The target is CutA, a divalent-cation tolerance protein from Nitrobacteraceae, and the binder is a nanobody.

Target sequence: MDQGEACVVMVTAPNKEEAERLAVATLEARLAACVQIQAITSHYWWDGKITSDAEQLLLFKTLPTKFAALRDLITSLHSYDTPEIIQLPVTAGAEKYLGWIRRETGA

Starting nanobody: QWQLVESGGGLVQAGGSLRLSCTASGFTFDLYRMGWYRQTAGNEREWVAFIKGNGIPDYADSVKGRFTISRDNAKNTVYLQMNSLKPEDTAVYYCAALRKFRRREEEYWGQGTPVTVSS

The site on CutA spans strands bearing aromatic Tyr44 and Trp46 and acidic Asp53 and Glu55, a loop containing Tyr80, Asp81 and Thr82, and the adjoining helix. The nanobody meets it mainly through CDR3. Numbering is sequential along each chain, rather than following an antibody scheme. All structures and binding effects here are computed, not measured.

## Mutant 1

Problem: What happens when R103N+R104H replaces neighboring arginines in CDR3?

Solution: Computed binding is about unchanged, and the starting design stays. Binder Asn103 trades packing around target Pro14 and a bond to the Ala54 backbone for a hydrogen bond to Asp53. Binder His104 still meets target Tyr44 and Trp46 but lacks the Asp53 salt bridge. The contacts do not explain why these losses cost so little.

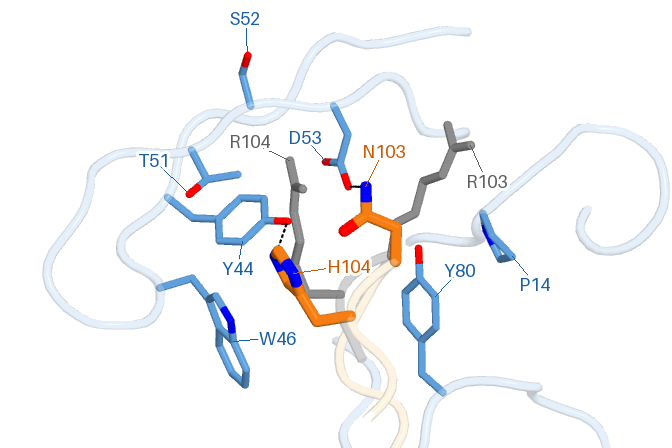
R103N+R104H near target Pro14, Tyr44, Trp46 and Asp53, with old side chains gray, new ones orange and target residues blue. The close-ups each come from a single predicted structure, whose polar contacts are dashed; some don't hold up in repeat predictions, and the text doesn't count them.

## Mutant 2

Problem: How does F101L+R102H, in the middle of CDR3, fare?

Solution: This mutant is a better predicted binder and becomes the best design so far. Binder Leu101 packs against target Trp46 and Thr82, as phenylalanine did. Binder His102 stays against target Tyr44, exchanging salt bridges to Glu55 and Glu84 for packing and a hydrogen bond with Glu55. Binder Lys100 gains a backbone hydrogen bond with target Thr82, so the smaller pair may seat the loop better.

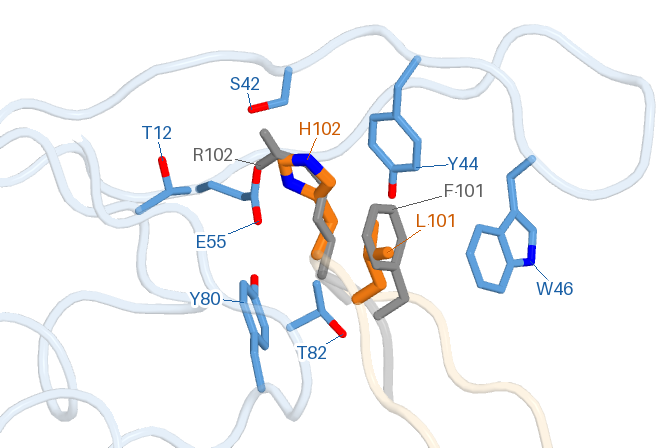
F101L+R102H beside target Tyr44, Trp46, Glu55 and Thr82.

## Mutant 3

Problem: What follows from R99Y+E106R, an aromatic ring and a charge reversal in CDR3?

Solution: Computed binding goes up, and both mutations are kept. Where arginine lay against target Asp81, binder Tyr99 also reaches target Trp46 and Thr82, hydrogen bonding to the latter. Binder Arg106 remains on target Trp46 and adds a salt bridge to Asp47. Both plausibly suit this aromatic, acidic patch, though their contributions cannot be separated.

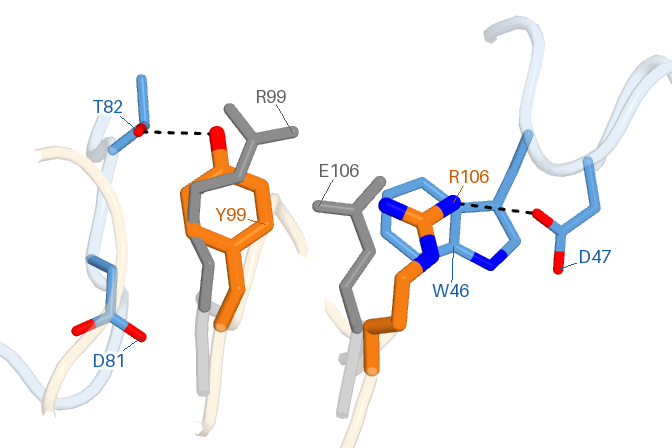
R99Y+E106R with target Trp46, Asp47, Asp81 and Thr82.

## Mutant 4

Problem: Does L31D, which puts an acid in CDR1, matter?

Solution: The predicted effect is neutral, and leucine stays. Either side chain only grazes the target loop around Asp81, probably too lightly for its chemistry to count.

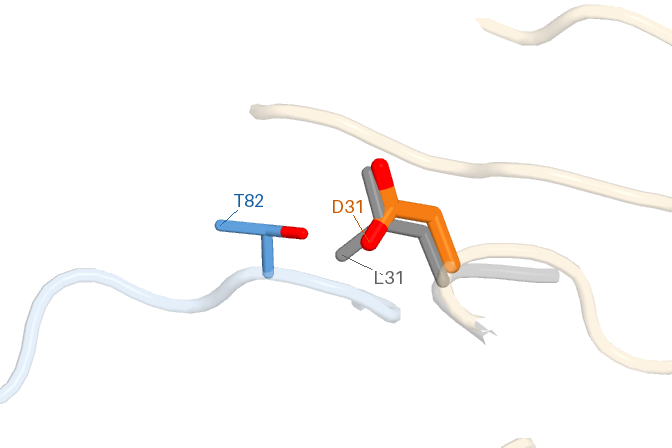
L31D near target Thr82.

## Mutant 5

Problem: What does R103F do by swapping a CDR3 charge for a ring?

Solution: It is predicted to bind worse and is dropped. Binder Phe103 still rests on target Pro14 and Asp53 but loses Glu55 and the hydrogen bond to the Ala54 backbone. Binder Lys100 also loses its backbone bond with target Thr82, suggesting that the rigid ring shifts the loop.

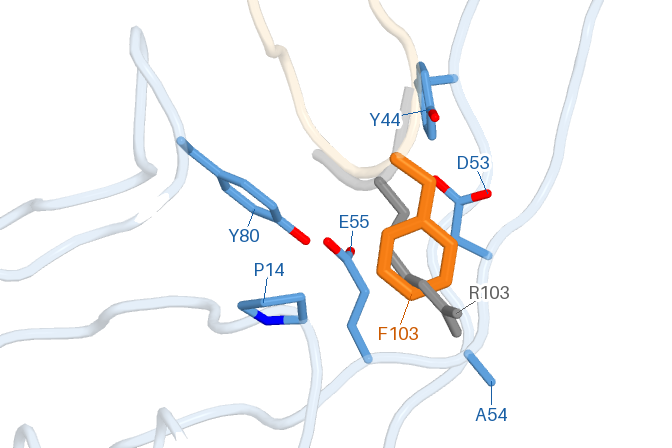
R103F among target Pro14, Asp53, Ala54 and Glu55.

## Mutant 6

Problem: What if E105N removes a negative charge from CDR3?

Solution: Computed binding holds level, so glutamate remains. Binder residue 105 only brushes target Trp46 in either form. Binder Arg33 loses its hydrogen bond to the target Ser79 backbone at no evident cost.

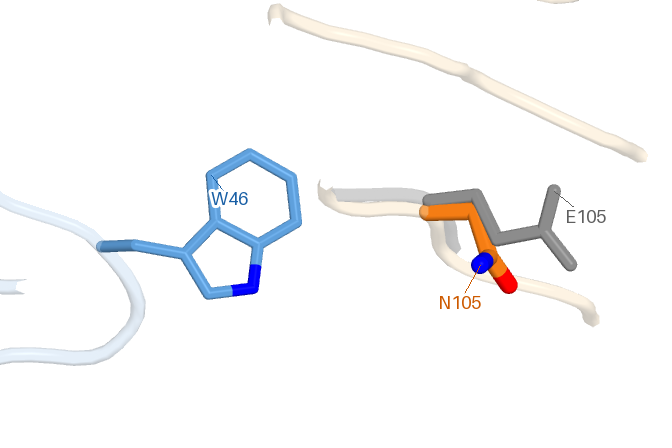
E105N beside target Trp46.

## Mutant 7

Problem: Does shortening a CDR3 side chain with L98V change anything?

Solution: The mutant is predicted to bind about as well and is not adopted. Leucine and valine both make only glancing contact with target Asp81, which suggests a peripheral position.

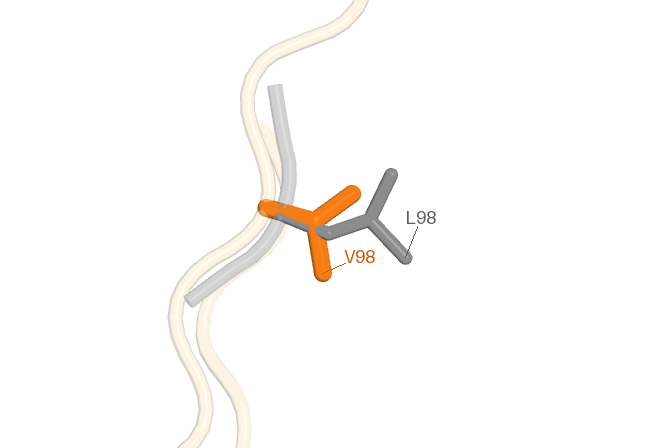
L98V, with no target residue close enough to be drawn.

## Mutant 8

Problem: How does the complex respond to Y99F+R104Y?

Solution: The pair is predicted to destabilize it greatly and is discarded. Without the hydroxyl, binder Phe99 loses the hydrogen bond to target Thr82, along with packing on Asp81. Binder Tyr104 keeps target Trp46 and Thr51 but gives up Tyr44 and the Asp53 salt bridge, while binder Leu101 comes off target Trp46. Mutant 1 tolerates losing that bridge, so the combined losses are the likelier cause.

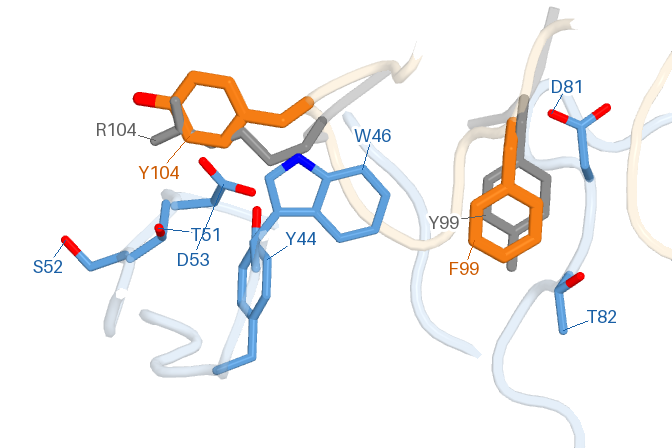
Y99F+R104Y with target Tyr44, Trp46, Asp53, Asp81 and Thr82.

## Mutant 9

Problem: What comes of trimming CDR3 side chains with L101V+R103G?

Solution: Computed binding goes down, and neither mutation is kept. Binder Val101 retains target Trp46 and Thr82. Binder Gly103 makes a backbone hydrogen bond to target Tyr44 but has no side chain to cover Pro14, Asp53 and Glu55. Lost packing and a floppier loop may be responsible, though valine could contribute.

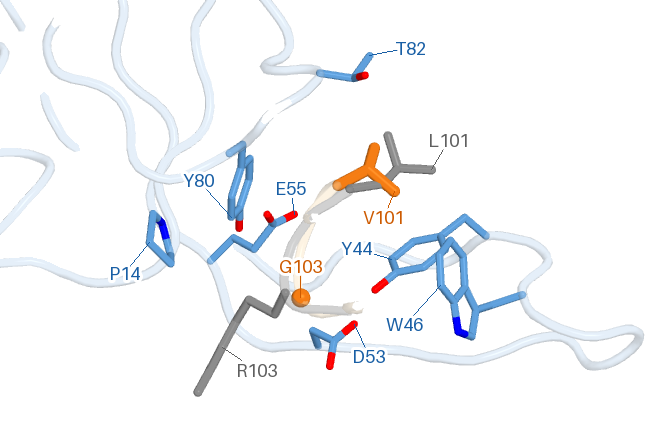
L101V+R103G near target Pro14, Tyr44, Trp46, Asp53 and Thr82.

## Mutant 10

Problem: Where does Y99R+R103L stand against the best design so far?

Solution: It is a poorer predicted binder and is set aside. Binder Arg99 hydrogen bonds to target Thr82 but lacks the ring's packing on Trp46, Asp81 and Thr82. Binder Leu103 packs much as arginine did, without the bond to the target Ala54 backbone. Either loss could matter.

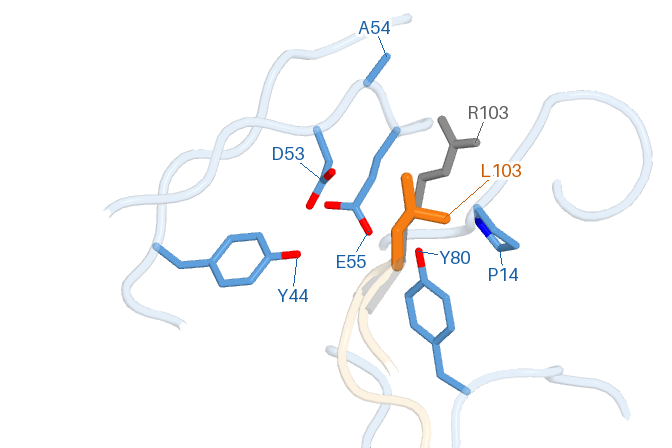
R103L among target Pro14, Asp53, Ala54 and Glu55.

## Mutant 11

Problem: What is the effect of L101T, a small polar residue in CDR3?

Solution: The predicted effect is negative, so leucine stays. Binder Thr101 still touches target Trp46 but replaces packing on Thr82 with a hydrogen bond to its backbone. Binder Arg33 and Lys52 lose bonds to the backbone of target Ser79 and Thr75, respectively. Hydrophobic bulk seems worth more here than a hydroxyl.

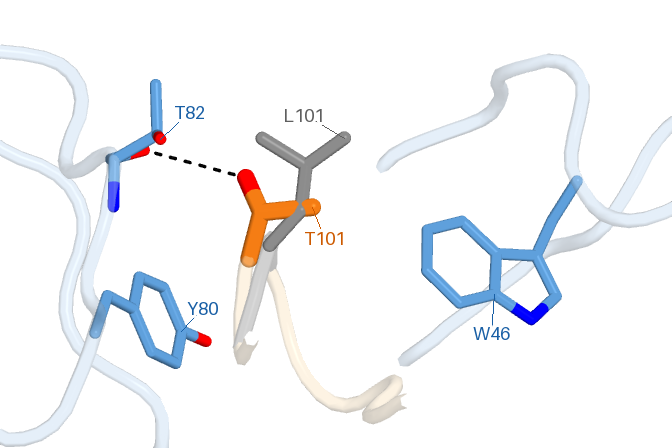
L101T beside target Trp46, Tyr80 and Thr82.

## Mutant 12

Problem: Over in CDR2, what does N54V do?

Solution: It is predicted to stabilize the complex and joins the best design so far. Binder Asn54 has no lasting target contact, and Val54 only skims Thr75 in the target helix. The benefit may be indirect: binder Lys52 gains a hydrogen bond to the target His78 backbone, and binder Ile56 settles against target Ser76.

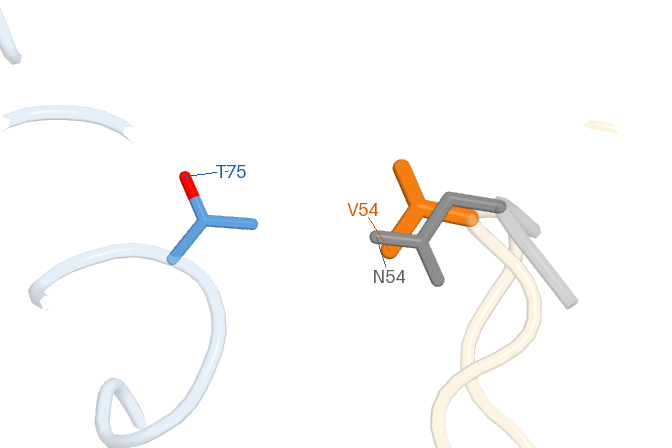
N54V near target Thr75.

## Mutant 13

Problem: How does E105D+R106N, late in CDR3, compare?

Solution: This mutant is predicted to bind worse and is not carried forward. Binder Asp105, like glutamate, hardly reaches target Trp46. Binder Asn106 still lies against that ring but cannot form the salt bridge to target Asp47, the likeliest source of the decline.

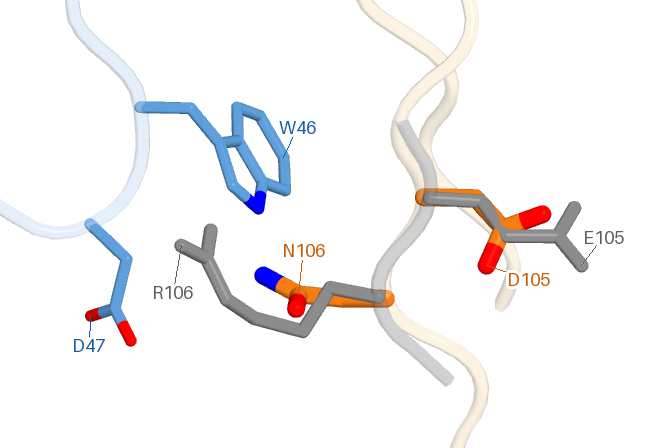
E105D+R106N with target Trp46 and Asp47.

## Mutant 14

Problem: What happens when K52N+Y99Q puts amides into CDR2 and CDR3?

Solution: Computed binding goes down sharply, and both are rejected. Binder Lys52 hydrogen bonds to the backbone of target Thr75, Ser76 and His78, whereas the shorter Asn52 finds no stable partner. Binder Gln99 keeps the bond to target Thr82 but loses tyrosine's packing, and binder Ile56 leaves target Ser76. Weakening separate patches together may explain the size of the drop.

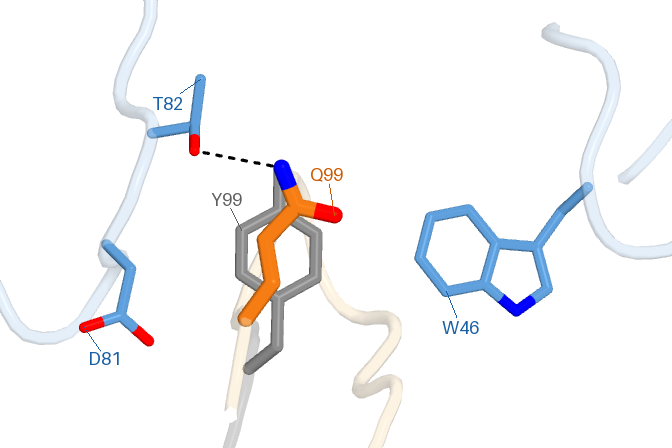
Y99Q beside target Trp46, Asp81 and Thr82.

## Mutant 15

Problem: What if K100F+R106V exchanges positive charges in CDR3 for hydrophobic groups?

Solution: The result is a far poorer predicted binder, which is not kept. Beforehand, binder Lys100 lies on target Tyr80 and pairs its backbone with Asp81 and Thr82, while binder Arg106 engages target Trp46 and Asp47. The mutant cannot be placed reliably on the target, so its contacts offer no explanation.

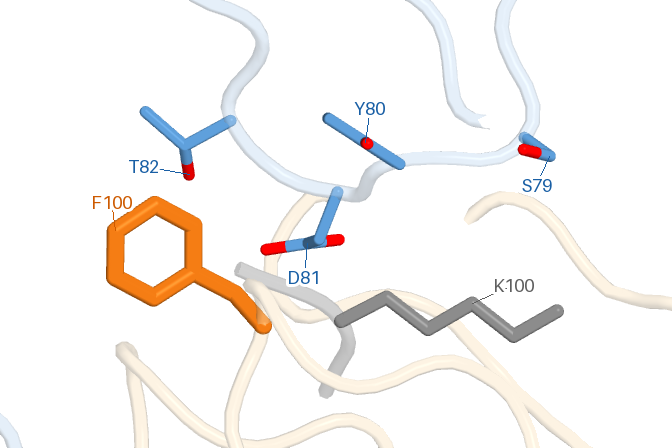
K100F with target Ser79, Tyr80, Asp81 and Thr82.

## Mutant 16

Problem: How does K100R+R103L in CDR3 turn out?

Solution: Computed binding barely moves, and the best design so far stands. Binder Arg100 keeps target Tyr80 and Asp81, losing the backbone bond with Thr82 but gaining a hydrogen bond to Ser79. Binder Leu103 leaves target Ala54 and Glu55 and packs against Pro14, Asp53 and Tyr80. Its tolerance here hints that Y99R drives the loss in mutant 10, unless Arg100 is compensating.

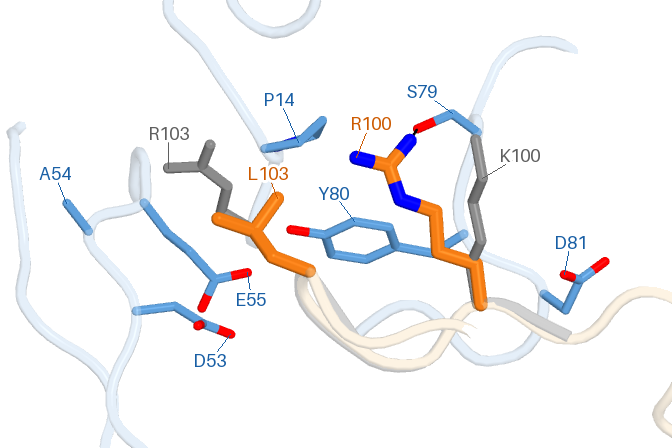
K100R+R103L near target Pro14, Asp53, Ser79, Tyr80 and Asp81.

## What this target wants

The best design overall is mutant 12, carrying N54V+R99Y+F101L+R102H+E106R. It is predicted to bind far better than the start, with moderate confidence in the modelled interface.

Final nanobody: QWQLVESGGGLVQAGGSLRLSCTASGFTFDLYRMGWYRQTAGNEREWVAFIKGVGIPDYADSVKGRFTISRDNAKNTVYLQMNSLKPEDTAVYYCAALYKLHRREREYWGQGTPVTVSS

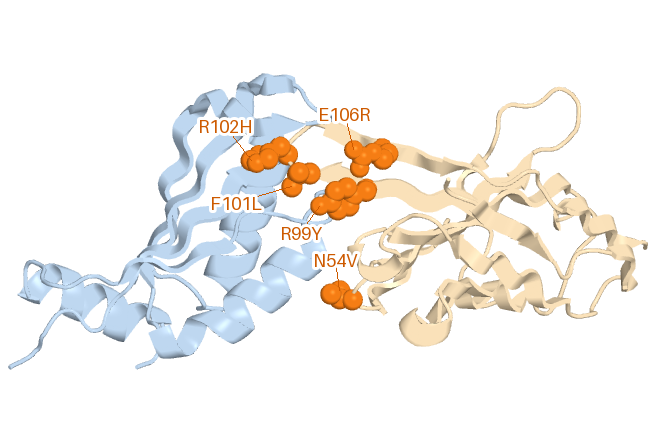
The final complex, with the target pale blue, the binder pale orange and side chains that differ from the start as orange spheres.

The predictions favor a CDR3 that surrounds target Trp46 and pairs with nearby acids. On the binder, that means tyrosine at 99 for packing and hydrogen bonding, lysine or arginine at 100 along the target loop, and hydrophobic leucine at 101 together with histidine at 102. Binder arginines at 104 and 106 meet target Asp53 and Asp47, and arginine also suits 103, although some paired replacements at 103 and 104 are tolerated. Outside CDR3, binder Arg33 pairs with target Asp81, while Lys52 and Ile56 engage the end of the target helix, apparently helped by valine at 54.

The predictions disfavor phenylalanine at binder position 103, threonine at 101, and combinations that remove Tyr99 or Arg106. The single mutations at binder positions 31, 98 and 105 make little predicted difference.